# Nanobody recognition of a bacterial PIN domain

The target is a bacterial PIN domain-containing protein, possibly just one domain of it.

Target sequence: MRLLLDTHVVLWTLDDSPRLGTRARELMTARGAECFVSAVSFWEIAIKAGLRRKDFRVDADRLIEACLAAGLRLLPFAPAHAIRVARLPRHHADPFDRALVAQALVEPLTLLTRDAKLAPYGSVVRVA

Starting nanobody, numbered sequentially along the chain: EVQLVESGGGLVQAGGSLRLSCVASGIKLKFRRLAWYRQPPGNERDWVATITFLRTDYADSVKGRFTVSRDNAKNTLYLQMNSLEPEDTATYYCWDYREKIWGQGTLVTVSS

In silico complex, binder last:
Amino acid sequence: MRLLLDTHVVLWTLDDSPRLGTRARELMTARGAECFVSAVSFWEIAIKAGLRRKDFRVDADRLIEACLAAGLRLLPFAPAHAIRVARLPRHHADPFDRALVAQALVEPLTLLTRDAKLAPYGSVVRVA
Amino acid sequence: EVQLVESGGGLVQAGGSLRLSCVASGIKLKFRRLAWYRQPPGNERDWVATITFLRTDYADSVKGRFTVSRDNAKNTLYLQMNSLEPEDTATYYCWDYREKIWGQGTLVTVSS
Repeated sequence: MRLLLDTHVVLWTLDDSPRLGTRARELMTARGAECFVSAVSFWEIAIKAGLRRKDFRVDADRLIEACLAAGLRLLPFAPAHAIRVARLPRHHADPFDRALVAQALVEPLTLLTRDAKLAPYGSVVRVA
Repeated sequence: EVQLVESGGGLVQAGGSLRLSCVASGIKLKFRRLAWYRQPPGNERDWVATITFLRTDYADSVKGRFTVSRDNAKNTLYLQMNSLEPEDTATYYCWDYREKIWGQGTLVTVSS
């Protein structure tokens, strides 16, 4: 399964947080699973770390290295992904989450998230 | 069955170095929060180091001397111990926070 990890799932994975559920762990560690991290998530983390949000208190210098060491694959965010955002239904307001949904639709990938508010986007989203 | 097996312990003179290994079976260590603990003779178990992909943390007594690392391909956790002191004498255990299990331990003796 080719999974795009939402931003919190990335951080919880790298730190083995109990906030990451058992089902998500099973999907990510299944044989042949591929886990991707978007440039959008690095951007979200950089912005929110600058705002001193406690769920985003990370050493940004180590974040890319940590993702690569964990075997996560990095994805750029391209104009085609950005343009697709305009065609999304207005189920959710968070611009970072909308960008991730759009990217998952275009690639295609399955967006792995804990946020049930994203479920209305359909099978592109896996809430776990 | 989940098992953690520590190895690499032994007798070493003060100032020396050792590298401990902890091999896991029945689980994959990838994405796991893992730790080294030690139990000095006649004392309680003390935390030594913790590792995730995001961070490493060390007890003050070992900072700068010990390095925790992992090799996911070999499913193995390591502890590189340099500049060993007699107070480092202990049985060393690895710990997986998810399974909450210990290995059998590996004895490190540092002579003065």

All structures and changes in binding described here are computed predictions, not measurements.

## 1. T52K + R55E

With T52K + R55E, both in the nanobody's CDR2, the modelled interaction gets much weaker, and the starting design remains the running best. Binder T52 originally hydrogen-bonds to target D15 and the backbone of target L14, while binder R55 forms a salt bridge with the same aspartate. The mutant cannot be placed reliably, so its contacts are unknown. Glutamate may repel D15, and lysine may be too long for the threonine's niche.

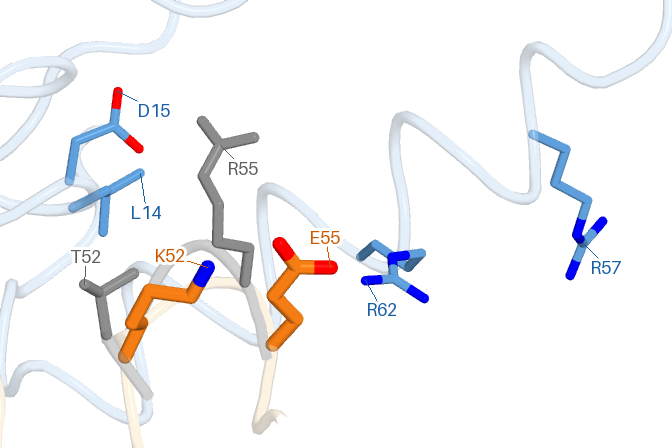
T52K + R55E, with old side chains in gray, new ones in orange, and target L14, D15, R57 and R62 in blue. These views use one predicted model apiece and draw its polar contacts as dashes; the text follows the consensus of the predictions, so the two can differ.

## 2. F53M + L54H

The CDR2 pair F53M + L54H weakens the modelled interaction and is not kept. Methionine preserves the phenylalanine's backbone hydrogen bond to target L14 and its packing against target L14, A69 and A70. Histidine touches target L14 and L63 and hydrogen-bonds to D15, but lacks the leucine's backbone bond to L14. In CDR1, binder F31 also loses contact with target T13, T29 and L72. These losses may outweigh a new salt bridge between binder R98 and target D16.

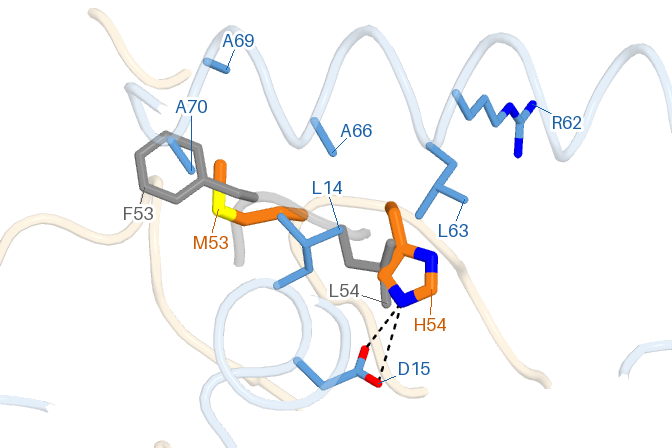
F53M + L54H beside target L14, D15, L63, A69 and A70.

## 3. R33K + Y97N

R33K + Y97N leaves the modelled interaction essentially unchanged, so the starting design stays. In CDR1, lysine retains the arginine's packing and backbone hydrogen bond with target D16, but gives up its salt bridge and hydrogen bond to target D15. Binder R98 gains a salt bridge to D16, which may compensate. Position 97, in CDR3, makes no lasting contact as either tyrosine or asparagine.

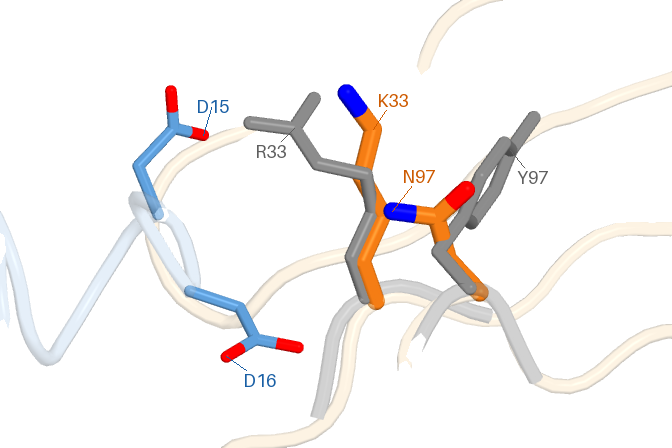
R33K + Y97N, shown with target D15 and D16.

## 4. R33K + F53E

Combining R33K + F53E makes the modelled interaction stronger, and this mutant becomes the running best. Binder K33 again holds target D16 and releases D15. Glutamate at 53 keeps the backbone bond and packing with target L14, while shedding the ring's contacts with target A69 and A70. Elsewhere, binder K30 bonds to the backbone of A70, binder L54 reaches target L63, and binder R98 pairs with D16.

Comparison with the previous mutant points toward F53E, although it is not tested alone. An aromatic ring appears dispensable here, perhaps because the backbone does much of the work.

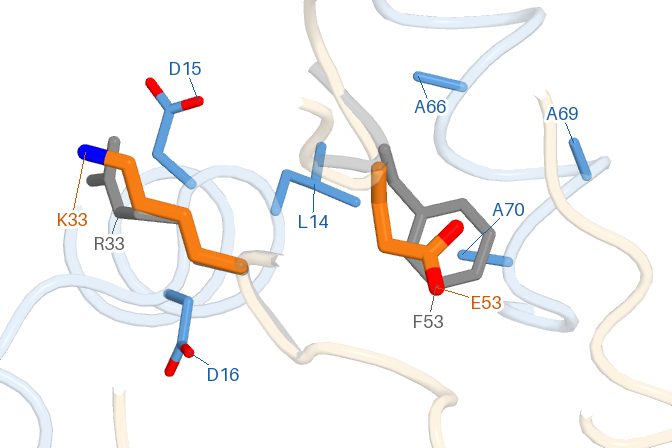
R33K + F53E near target L14, D15, D16, A69 and A70.

## 5. F31H + R32S

After F31H + R32S in CDR1, the modelled interaction is far weaker, and both substitutions are dropped. In the running best, binder F31 rests against target T13 and A70, whereas binder R32 only grazes target D16. No dependable arrangement emerges for the mutant. A polar imidazole is plausibly a poor replacement for a phenyl ring on this largely nonpolar patch, though the serine may contribute too.

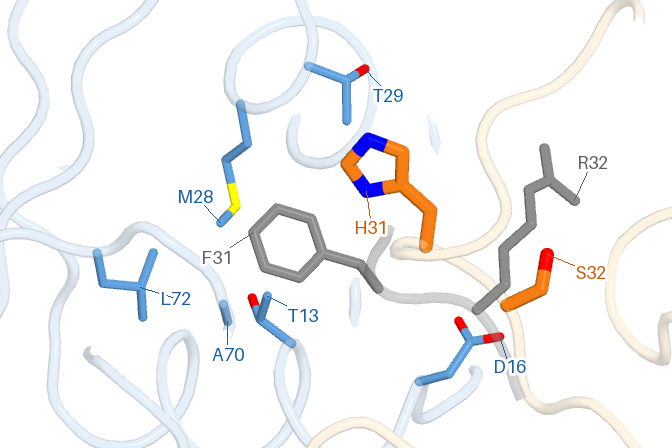
F31H + R32S laid onto the earlier design's pose, with target T13, D16, M28, T29, A70 and L72.

## 6. F31L + R55A

F31L + R55A gives a weaker modelled interaction, leaving the running best in place. Leucine still touches target A70 but no longer reaches T13, and alanine cannot replace the arginine's salt bridge to target D15. Binder K30, L54 and R98 also lose contacts with target A70, L63 and R25, respectively. Each substitution removes a direct contact, so either could account for the decline.

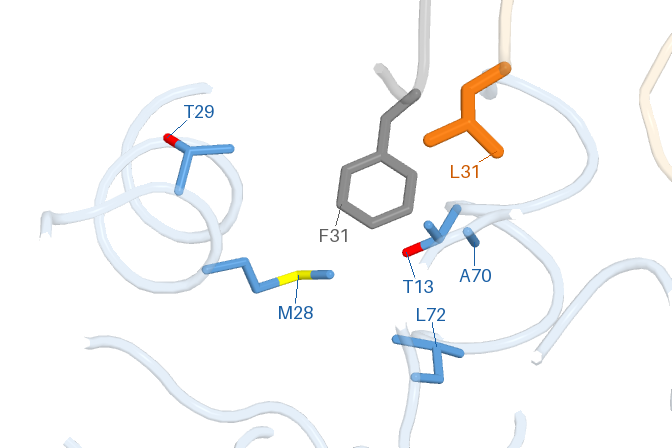
F31L among target T13, M28, T29, A70 and L72.

## 7. R32K + E99D

With R32K + E99D, the modelled interaction gets stronger, and both are carried forward. Where binder R32 merely brushed target D16, lysine lies against target R25 despite their like charges. Neighboring CDR1 residues gain hydrogen bonds: binder K28 to the backbone of target T29, and the backbones of binder K30 and F31 to R25. A better-seated loop could explain the gain. Position 99 in CDR3 has no persistent contact before or after, but an indirect effect cannot be excluded.

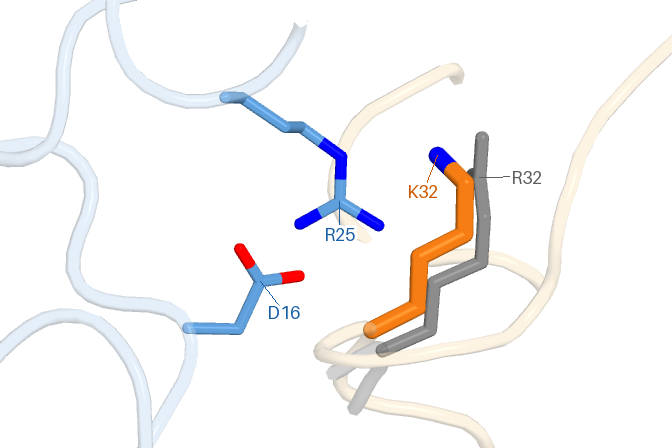
R32K with target D16 and R25.

## 8. K28T + K30R

The CDR1 pair K28T + K30R strengthens the modelled interaction and joins the running best. Threonine gives up the lysine's hydrogen bond to target T29. Position 30 exchanges its backbone bond to target R25 for hydrogen bonds to the backbone of target A70 and G71.

Arginine's guanidinium group can donate to neighboring carbonyls at once, which may suit this spot where a target helix ends. That could offset the accompanying losses, which include binder K32's packing against R25 and binder R98's bond to the backbone of target L20. The two substitutions are not tested separately.

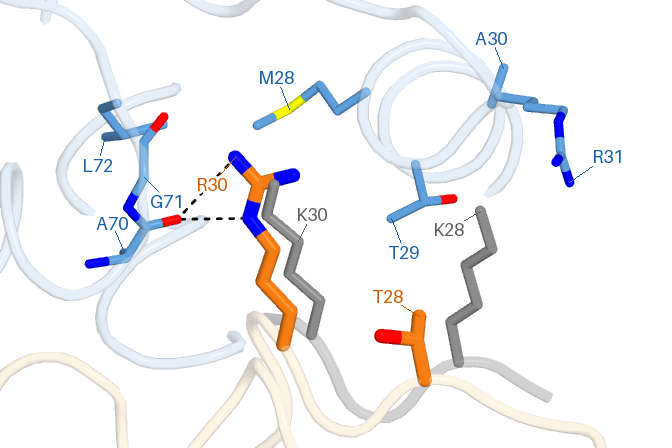
K28T + K30R beside target M28, T29, A70, G71 and L72.

## 9. L54F + R98K

L54F + R98K makes the modelled interaction much weaker, and neither is retained. Phenylalanine keeps the leucine's contacts with target L14, D15 and L63 and adds packing and a backbone hydrogen bond with target R62. In CDR3, lysine stays against target R25 but loses the arginine's salt bridge to target D16 and hydrogen bond to the backbone of S17. Positive charge alone may be insufficient at 98, although the larger ring at 54 could also carry a cost.

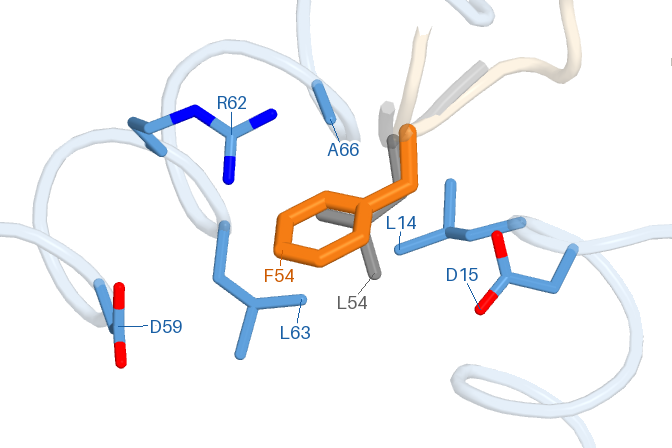
L54F near target L14, D15, R62 and L63.

## 10. L54Y + R98N

Under L54Y + R98N, the modelled interaction weakens sharply, and the running best stands. Tyrosine keeps the backbone bond to target L14 and adds contacts with target V58, D59 and R62, but leaves D15. The short, neutral asparagine hydrogen-bonds to target D16 without reproducing the arginine's salt bridge or its contacts with target S17 and R25. Binder K33 also loses its backbone bond to D16, so a looser hold on this target loop is one possible cause.

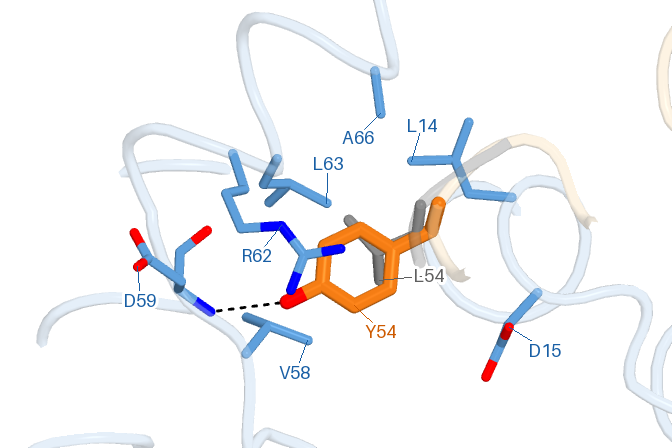
L54Y among target L14, D15, V58, D59, R62 and L63.

## 11. K33S + T52D

The mutant K33S + T52D shows a far weaker modelled interaction and is set aside. In the running best, binder K33 lies against target D16, and binder T52 hydrogen-bonds to target L14 and D15. The mutant's placement is too uncertain to read contacts from. Removing a positive charge and adding a negative one beside adjacent target aspartates would be expected to be unfavorable.

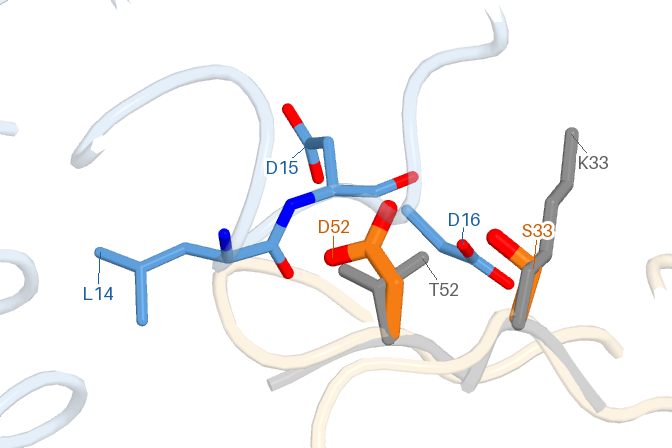
K33S + T52D laid onto the earlier design's pose, with target L14, D15 and D16.

## 12. K32T + L54F

With K32T + L54F, the modelled interaction becomes much weaker, so neither is adopted. Threonine removes the like-charge pairing of binder K32 with target R25 and only skims target D16. Phenylalanine retains the leucine's contacts and extends to target R62 and A66. These contacts do not explain the decline, and they show that a broader footprint need not improve predicted binding.

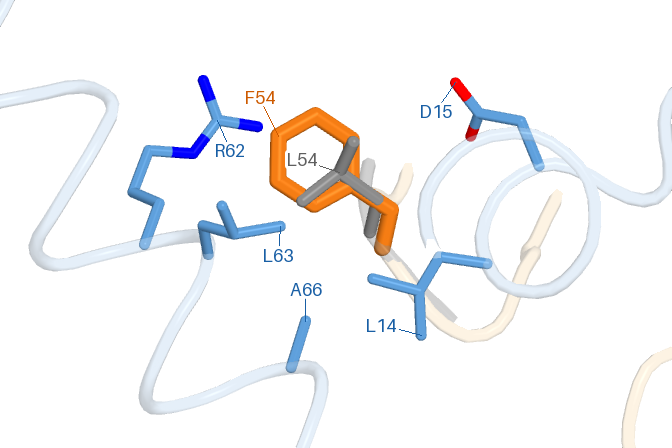
L54F beside target L14, D15, R62, L63 and A66.

## 13. K32H + R98W

K32H + R98W greatly weakens the modelled interaction and is discarded. Beforehand, both binder residues sit near target R25, with R98 also bonding to target D16 and S17. Afterward, the prediction settles on no trustworthy pose. Tryptophan is bulky and cannot form a salt bridge, which offers a likely reason, but the histidine's share is unknown.

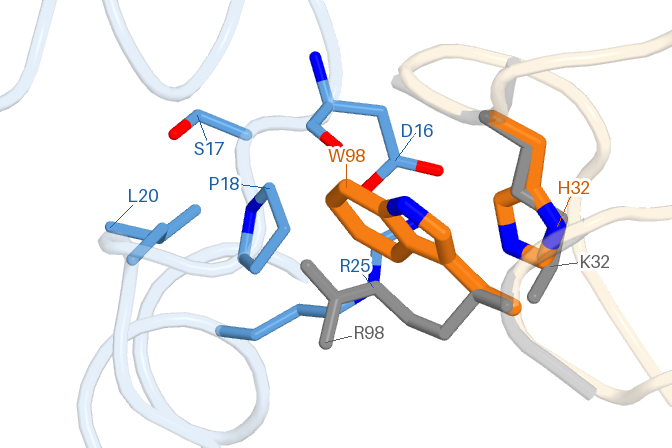
K32H + R98W with target D16, S17, P18, L20 and R25.

## 14. R30H + R98Q

For R30H + R98Q, the modelled interaction is much weaker than for the running best, which is retained. Histidine keeps the hydrogen bond to the backbone of target A70 but not G71. Glutamine rests against target R25 without the arginine's links to target D16 and S17, and binder F31 loses its backbone bond to R25. At both substituted sites, a shorter side chain seems unable to span neighboring target residues as arginine does.

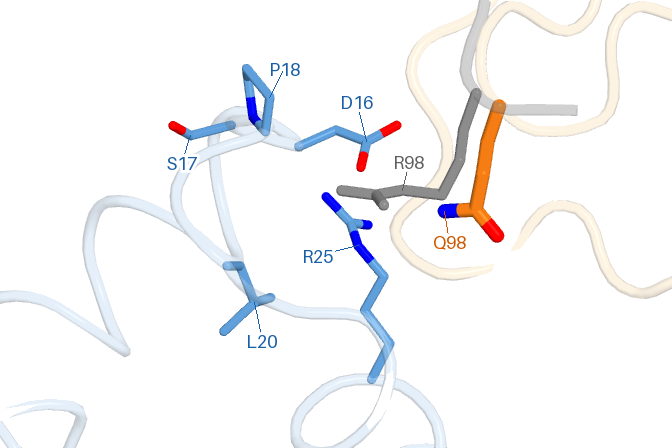
R98Q near target D16, S17, P18, L20 and R25.

## 15. E53D + L54G

Introducing E53D + L54G into CDR2 leaves the modelled interaction far weaker, and the pair is dropped. Aspartate still contacts target L14 and A70, but glycine loses the leucine's packing and only brushes target L14 and A66. Both positions lose their backbone hydrogen bonds to L14. Binder T52 also loses its bond to target D15, and binder R30 its bond to target G71. Glycine's flexibility and the shorter acid may disturb the loop shape that aligns the two backbones.

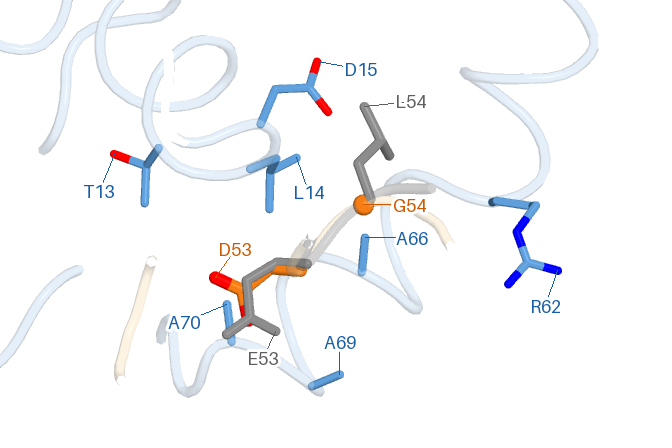
E53D + L54G among target L14, D15, A66, A69 and A70.

## 16. F31W + T52I

F31W + T52I yields a much weaker modelled interaction and is not carried forward. In the running best, binder F31 nestles among target T13, M28, T29, A70 and L72, while binder T52 bonds to target L14 and D15. The mutant has no reliably predicted binding mode. Tryptophan may overfill the phenylalanine's site, and isoleucine, though branched like threonine, has no hydroxyl for hydrogen bonding.

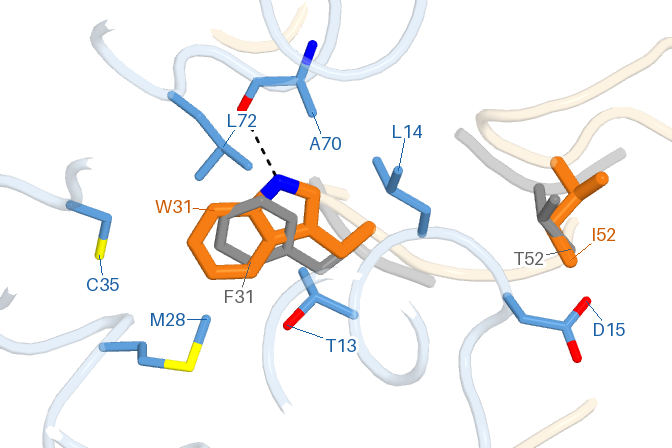
F31W + T52I beside target T13, L14, D15, M28, A70 and L72.

## 17. F31L + L54S

Following F31L + L54S, the modelled interaction gets far weaker, and the running best is unchanged. The substitutions shrink binder F31, which occupies the patch around target M28 and L72, and binder L54, which lies against target L14, D15 and L63. New contacts cannot be assigned with confidence. Reducing hydrophobic surface in both loops plausibly leaves too little to seat the nanobody.

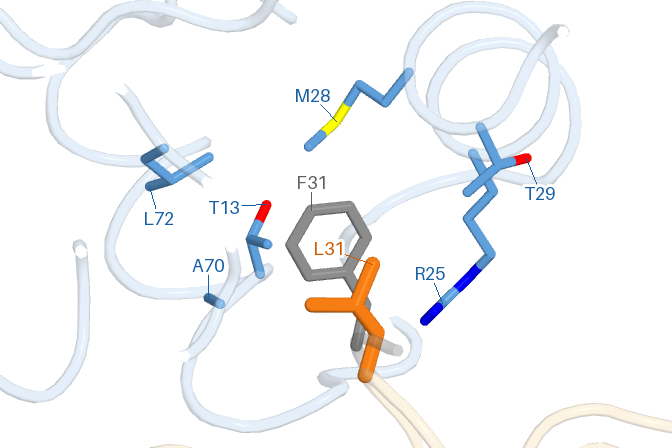
F31L with target T13, R25, M28, T29, A70 and L72.

## The best design and what the target favors

The best design overall is mutant 8, which carries K28T + K30R + R32K + R33K + F53E + E99D. Its modelled interaction is far stronger than the starting design's, and its interface is predicted with confidence.

Final sequence: EVQLVESGGGLVQAGGSLRLSCVASGITLRFKKLAWYRQPPGNERDWVATITELRTDYADSVKGRFTVSRDNAKNTLYLQMNSLEPEDTATYYCWDYRDKIWGQGTLVTVSS

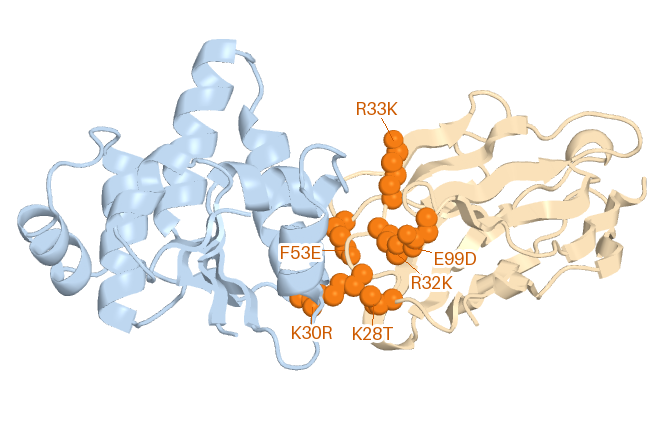
The whole final complex, with the target in pale blue, the binder in pale orange and side chains that differ from the start as orange spheres.

The predictions favor a binder that combines fitted hydrophobic contacts with polar bonds to the target's L14–S17 segment. Because substitutions come in pairs, preferences at single positions are inferences. The favored hydrophobic residues are phenylalanine at binder position 31, against target T13, M28, T29, A70 and L72, and leucine at 54, against target L14 and L63. The backbones of binder residues 53 and 54 bond to that of L14, and glutamate serves well at 53.

Around the target's aspartates, the predictions favor a small hydroxyl side chain at binder position 52 and arginine at 55 for D15, with lysine at 33 and arginine at 98 for D16. Arginine at binder position 30 suits the backbone of target A70 and G71, and lysine is accommodated at 32.

They disfavor designs that put acids at 52 or 55, replace F31 or R98, or exchange L54 for an aromatic, polar or very small residue, even when the replacement touches more of the target.